# Mutating a minibinder against a glutaredoxin family protein

The target is a glutaredoxin family protein from Flavobacteriales.

Target sequence: MKPLIEKLLLEDATIHKVKYDKEWFYNLDDIAFYLKEDLSEVDFIHLPMLIFDEEEIVKCSTFEEIQRGRKEAK

Starting binder sequence: STVEDRIERLLRRGEYARALEIAAERFERVARRARTPRSRLAYRLARELALRYLEALRGEASDRELRRIARIIEAMIRILRSARRELQ

The predicted pose of the binder on its target:
């Protein structure tokens, strides 16, 4: 399992993210591409996000939820 | 027929303002029934988005903006249908 460090996700401009209520939410598709993993078991919510200057509603998860879902998939 | 079916019919007629009004009202109701704080946040933000685009339609909207609004309404319909199944 590829180690995942939240600071690196925050610094990676190719991973779209948004902050609500002091919590970071990451575009789940971007994370799946970054990891080359199937994240179908990761819990998500739908949030508005700017993707290439277009506003979209996308599946998002927190770092904690991503890590939890990755472990449960194994 | 469901509220989501009504929103979809309005979308297909190009009645985006009315579709957004109804979607905002529905998101408010499902947010009150949301089972988790994060789901409630998602529904409240979707309502705020609907109201923002409703306000944008009071001005002169370009064809590009209208296409964006249509896509957003389609996404809202999908989210509301999922919420209906979850909260039944």
């Amino acid at each position: 399992m590829k180690p995942l460090i939240e600071k690196l996700l925050l610094e990676d401009a190719t991973i779209h993210k948004v902050k609500y209520d002091k919590e970071w939410f990451y575009n789940l598709d971007d994370i799946a591409f970054y990891l080359k993993e199937d994240l179908s078991e990761v819990d998500f919510i739908h949030l508005p996000m700017l993707i290439f200057d277009e506003e979209e509603i996308v599946k998002c998860s927190t770092f904690e939820e991503i890590q939890r879902g990755r472990k449960e998939a194994k | 027929s469901t509220v989501e079916d009504r929103i979809e019919r309005l979308l297909r007629r190009g009645e985006y303002a009315r579709a957004l009004e109804i979607a905002a009202e529905r998101f408010e109701r499902v947010a009150r029934r949301a089972r988790t704080p994060r789901s409630r946040l998602a529904y409240r933000l979707a309502r705020e988005l609907a109201l923002r685009y409703l306000e944008a339609l009071r001005g002169e909207a370009s064809d590009r903006e209208l296409r964006r609004i249509a896509r957003i309404i389609e996404a809202m319909i999908r989210i509301l249908r999922s919420a209906r199944r979850e909260l039944q």

All structures and binding outcomes here are computed predictions, not measurements.

## 1. R52E+R68G

In the starting binder, our first incumbent, R52 on helix 3 and R68 on helix 4 form salt bridges with target E55 and E54, respectively. Compared with it, R52E+R68G shows a large loss of predicted affinity. No reliable pose emerges, plausibly because both bridges go and an acid now faces an acidic strand.

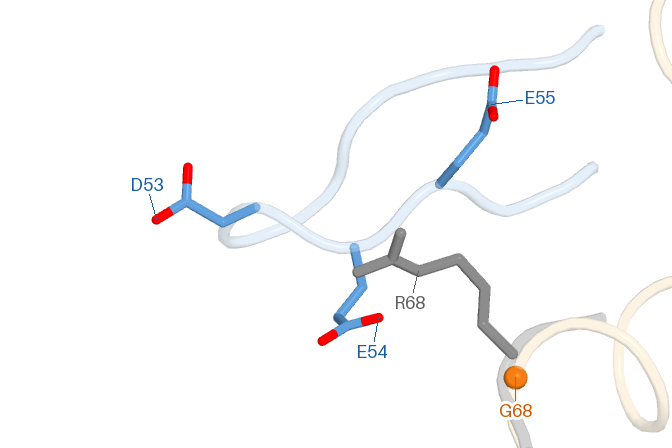
R68G overlaid on the earlier pose near target D53, E54 and E55, with the old side chain gray, the new residue orange and the target's residues blue. Only one of the repeated predictions is pictured each time, with dashes for its possible hydrogen bonds; only those that persist from model to model count as bonds in the text.

## 2. A42T+I72K

Binder A42 on helix 3 rests against target I45, and I72 on helix 4 against target I57. It would seem that A42T+I72K leaves predicted affinity far lower. The binder cannot be placed confidently. Lysine may suit a hydrophobic contact poorly, though threonine could share the blame.

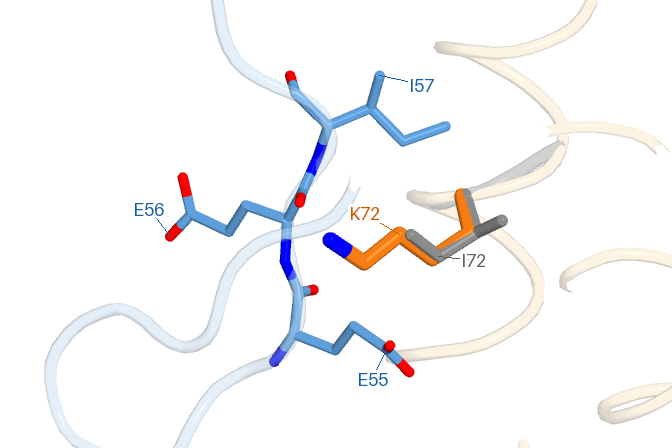
I72K overlaid on the earlier pose, with target E55, E56 and I57.

## 3. A42E

This time A42, which touches only target I45, changes alone. The computed binding call for A42E is a large gain, making it the incumbent. Glutamate lies against target I45 and H46 and hydrogen bonds to both the backbone and side chain of H46, probably anchoring the helix without sacrificing packing.

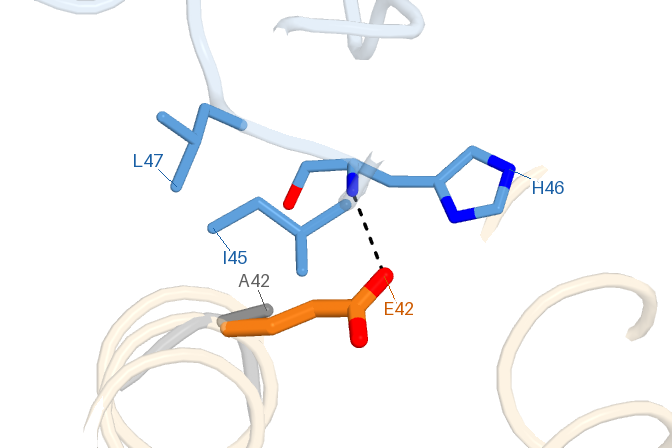
A42E with target I45, H46 and L47.

## 4. S39R+R78E

Neither S39 on binder helix 3 nor R78 on helix 4 contacts the target consistently. Against the incumbent, S39R+R78E gains predicted affinity and is carried forward. R39 hydrogen bonds to the backbone of target F44, while E78 only grazes target H46 and K59. The new bond is an attractive explanation, but neither mutation is tested alone.

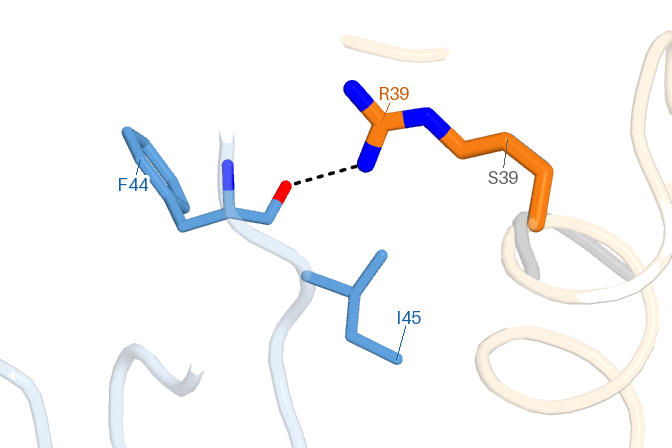
S39R with target F44 and I45.

## 5. R52H+I72E

Binder R52 pairs with target E55, and I72 lies across target E56 and I57. R52H+I72E appears to leave modelled affinity much lower. E72 hydrogen bonds to the backbone of target I57, but H52 finds no lasting partner, and binder Y53 shifts from the side chain of E55 to its backbone. Losing a salt bridge while adding negative charge here probably outweighs the new bonds.

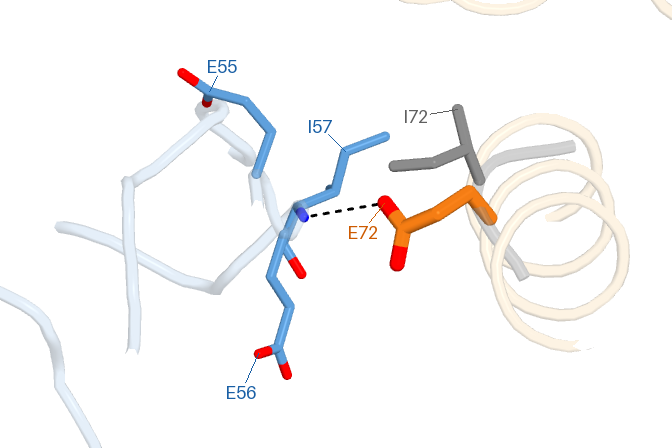
I72E with target E55, E56 and I57.

## 6. L45N+L49F

On binder helix 3, L45 touches target Y20 and P48, and L49 touches P48 and I57. The predicted binding call for L45N+L49F is a large loss. Both positions keep their partners, N45 adds a hydrogen bond to Y20, and F49 reaches target E55, which loses its bond to binder Y53. Added polarity, added bulk or both may disturb this hydrophobic patch.

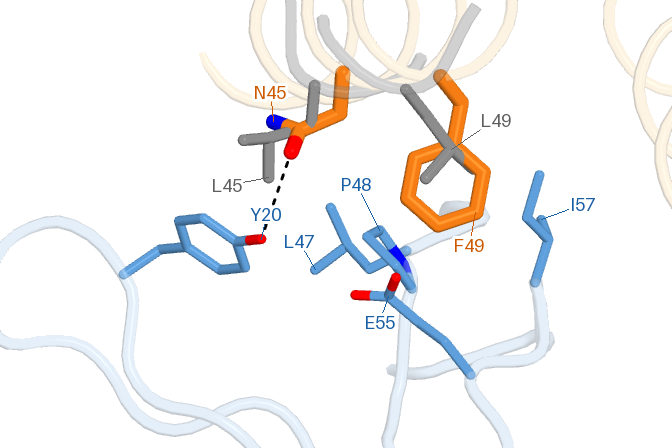
L45N+L49F with target Y20, L47, P48, E55 and I57.

## 7. L49E

Here an acid replaces the binder leucine that covers target P48 and I57. Relative to the incumbent, L49E loses predicted affinity. E49 keeps P48 but gives up I57 and sits close to target E55, suggesting both poorer packing and charge repulsion.

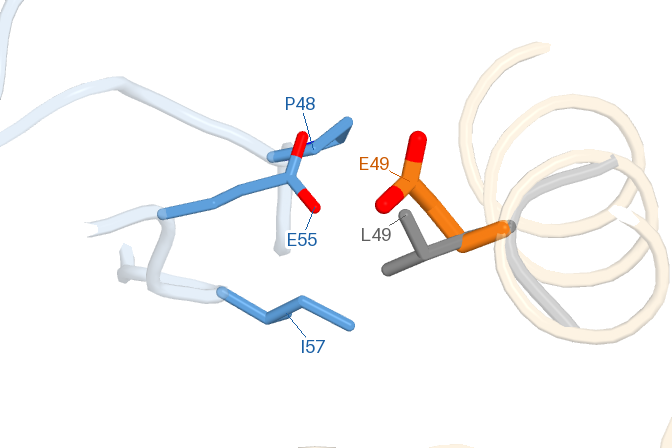
L49E with target P48, E55 and I57.

## 8. R38I+R64Y

R38 on binder helix 3 bridges to target E23 and E65 while leaning on F25 and I45; R64 on helix 4 pairs with target E54. R38I+R64Y seems to leave computed affinity lower. I38 retains only I45, and Y64 meets E54 through packing and a hydrogen bond. The lost charge pairs are the likely cost.

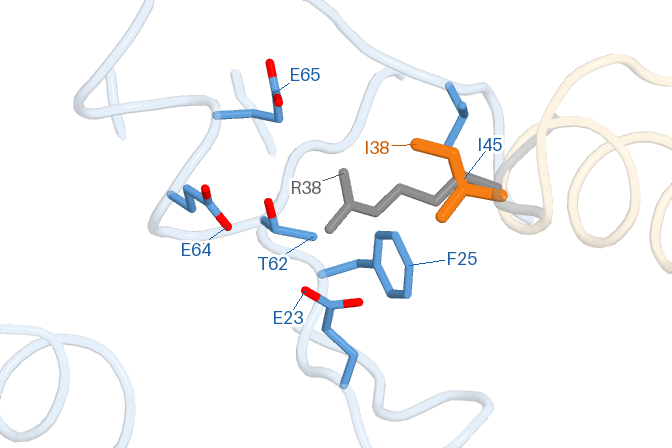
R38I with target E23, F25, I45 and E65.

## 9. R39V+I79A

Binder R39 bonds to the backbone of target F44, and I79 on helix 4 rests on target H46. The modelled binding call for R39V+I79A is a large loss. Valine cannot supply that bond, and A79 still meets H46 but presumably covers less of it. Either could matter.

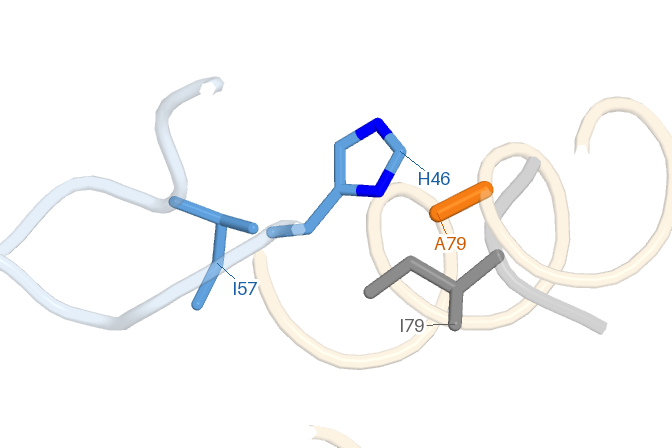
I79A with target H46 and I57.

## 10. E42N

Binder E42 lies against target I45 and hydrogen bonds to H46. Compared with the incumbent, E42N shows a steep fall in predicted affinity. There is no trustworthy pose to inspect, but the shorter, neutral asparagine may be unable to reproduce glutamate's hold.

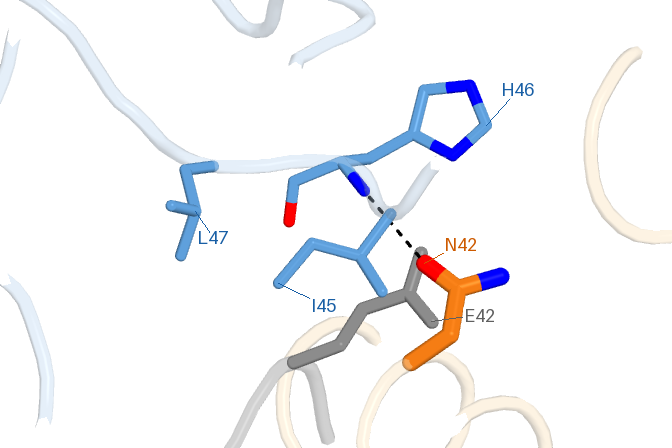
E42N with target I45, H46 and L47.

## 11. R52Y

This mutation replaces only the binder arginine paired with target E55. It would seem that R52Y leaves expected affinity far lower. Y52 makes no stable contact, and neighbouring Y53 loses its hydrogen bond to E55. A new bridge from binder R71 to target E56 apparently cannot compensate.

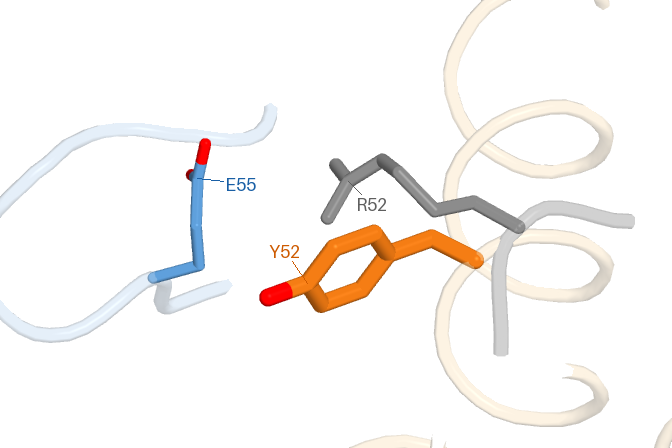
R52Y with target E55.

## 12. R39L+L49M

Binder R39 holds the backbone of target F44, while L49 sits on target P48 and I57. The computed binding call for R39L+L49M is a loss. L39 merely brushes target I45, and M49 keeps its partners while extending to E55. On helix 4, R68 releases target E54 and I72 releases I57, so the cost may go beyond the missing backbone bond.

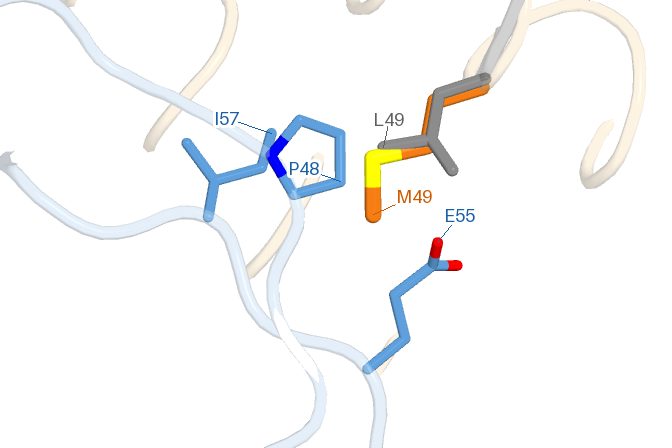
L49M with target P48, E55 and I57.

## 13. E42M+E78H

Binder E42 hydrogen bonds to target H46, whereas E78 only skims H46 and K59. Against the incumbent, E42M+E78H shows a large drop in predicted affinity. M42 still touches target I45 and H46 but makes no hydrogen bonds, and H78 has no steady partner. Packing alone is probably insufficient at position 42, although the paired mutation leaves some doubt.

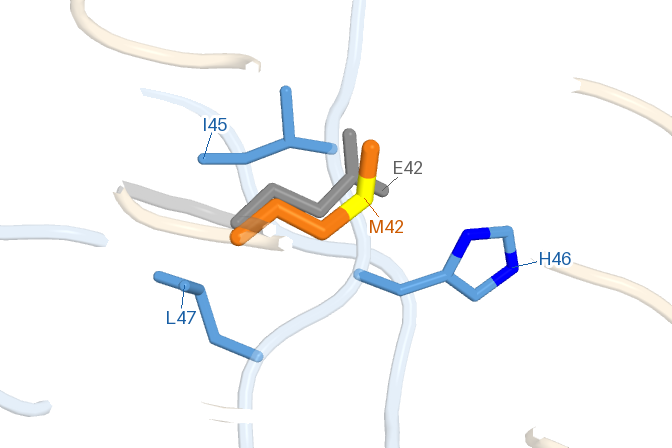
E42M with target I45, H46 and L47.

## 14. E42D

The binder acid facing target I45 and H46 is shortened by one methylene. E42D appears to leave modelled affinity much lower. D42 makes the same kinds of contact, yet binder L41 comes off target Y20 and F25, and binder L45 off P48. Despite new polar contacts elsewhere, I suspect the shorter reach pulls the helix out of its hydrophobic seat.

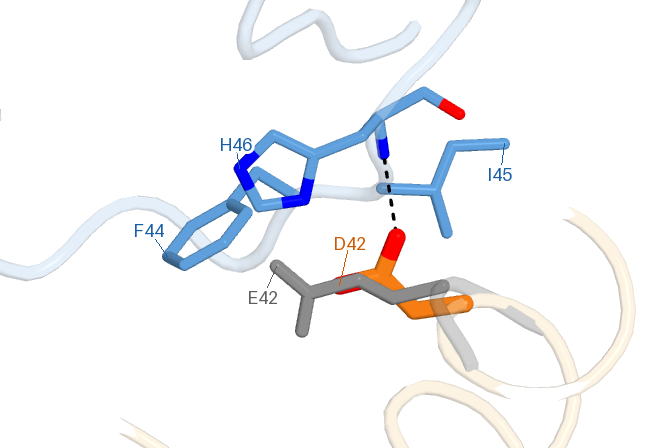
E42D with target F44, I45 and H46, the old binder overlaid on the new pose.

## 15. R38M+E42I

Binder R38 bridges to target E23 and E65, and E42 bonds to target H46. The predicted binding call for R38M+E42I is a large loss. No convincing pose results, perhaps because neither hydrophobic replacement can provide those polar anchors.

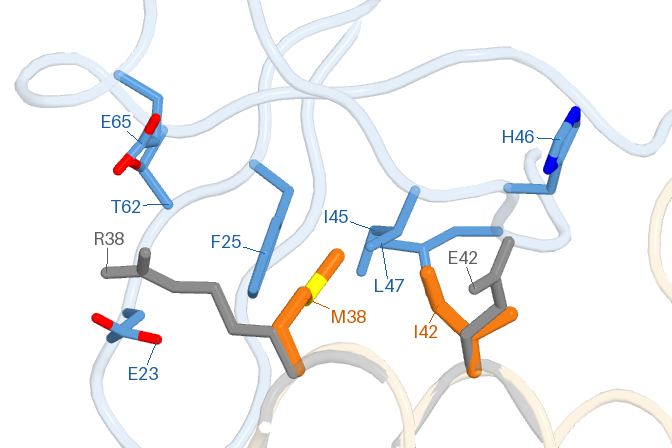
R38M+E42I overlaid on the earlier pose, with target E23, F25, I45, H46 and E65.

## 16. L49F

Binder L49, against target P48 and I57, now becomes phenylalanine with L45 intact. Relative to the incumbent, L49F shows a large loss of computed affinity. The ring adds contact with target E55, but binder R68 loses target E54 and I72 loses I57, as in the variant carrying M49. A larger side chain here may displace helix 4.

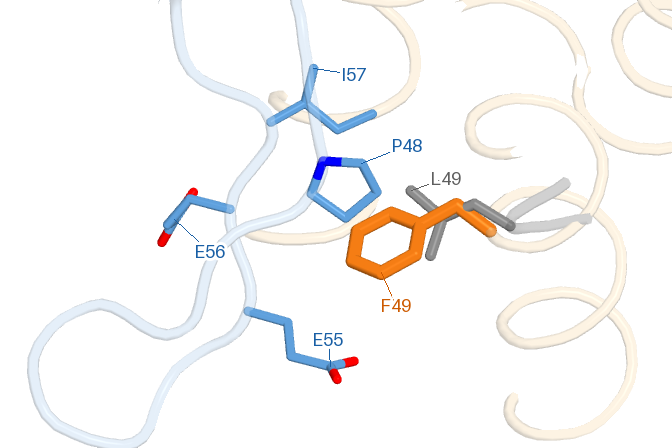
L49F with target P48, E55, E56 and I57.

## 17. R38H+L45V

Binder R38 engages target E23, E65, F25 and I45, while binder L45 touches Y20 and P48. It would seem that R38H+L45V leaves predicted affinity higher, and this variant becomes the incumbent. H38 preserves the packing and hydrogen bonds to both glutamates, and V45 adds target L47 to leucine's partners. The compact pair may seat better, though the credit cannot be divided.

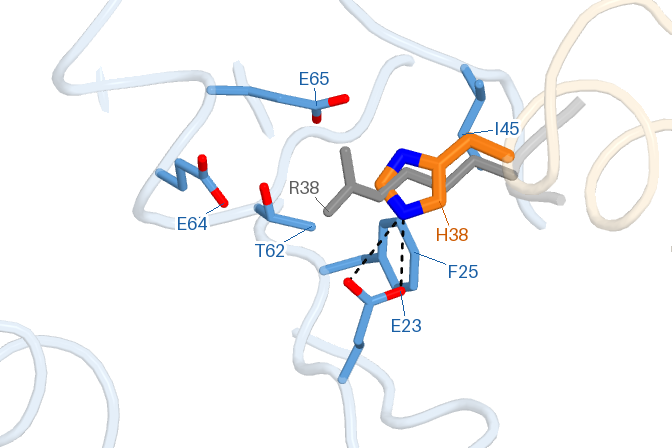
R38H with target E23, F25, I45 and E65.

## 18. R68I+I72W

Binder R68 pairs with target E54, and I72 covers target E56 and I57. The modelled binding call for R68I+I72W is a loss. W72 keeps that packing and bonds to the backbone of target E55, but I68 disengages, and binder I79 comes off I57. The missing salt bridge or the indole's bulk could be responsible.

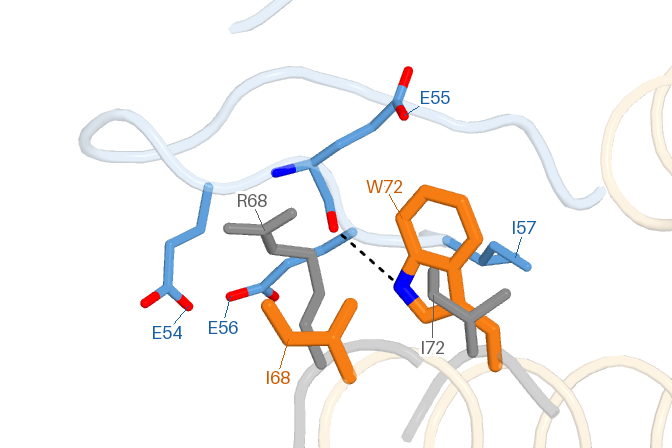
R68I+I72W with target E54, E55, E56 and I57.

## 19. V45W+M76A

Binder V45 nestles against target Y20, L47 and P48, while M76 on helix 4 scarcely reaches target I57. Compared with the incumbent, V45W+M76A loses predicted affinity. W45 keeps its partners and hydrogen bonds to Y20, but A76 has no steady contact, binder L49 loses target P48, and I72 loses E56. Tryptophan may be propping its neighbours away.

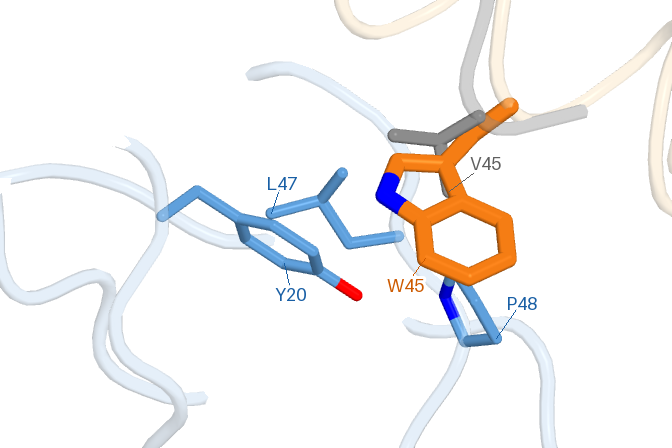
V45W with target Y20, L47 and P48.

## What this target wants from a binder

The best design is variant 17, carrying R38H+S39R+A42E+L45V+R78E. Its modelled interface is confident, and it is predicted to bind far better than the start.

Final sequence: STVEDRIERLLRRGEYARALEIAAERFERVARRARTPHRRLEYRVARELALRYLEALRGEASDRELRRIARIIEAMIEILRSARRELQ

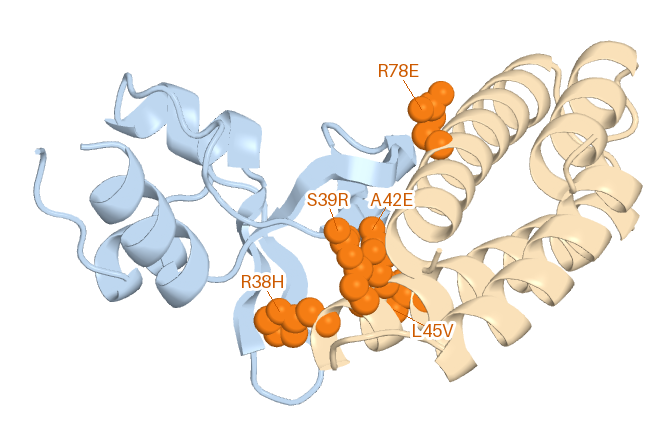
The final complex, with the target pale blue, the binder pale orange and side chains that differ from the start as orange spheres.

The predictions most clearly favor glutamate at binder position 42, apparently for both its reach and its hydrogen bonds to target H46. Alanine, asparagine and even aspartate fare much worse. Nearby, on the weaker evidence of paired mutations, they favor histidine or arginine at 38 to engage target E23 and E65, and arginine at 39 to reach the F44 backbone.

Over target Y20, F25, L47, P48 and I57, they favor moderately sized aliphatic side chains: leucine at 49, valine or leucine at 45, and isoleucine at 72 and 79. Binder L41 and A75 also pack here but are never varied. Along the acidic strand, the favored arrangement sets binder R52 and Y53 against target E55, with binder R64, R68 and R71 around E54.

The predictions argue against acids at 49, 52 or 72, large aromatics at 45, 49 or 72, and removing the arginines that face that strand. An extra contact tends not to pay when its neighbours lose theirs.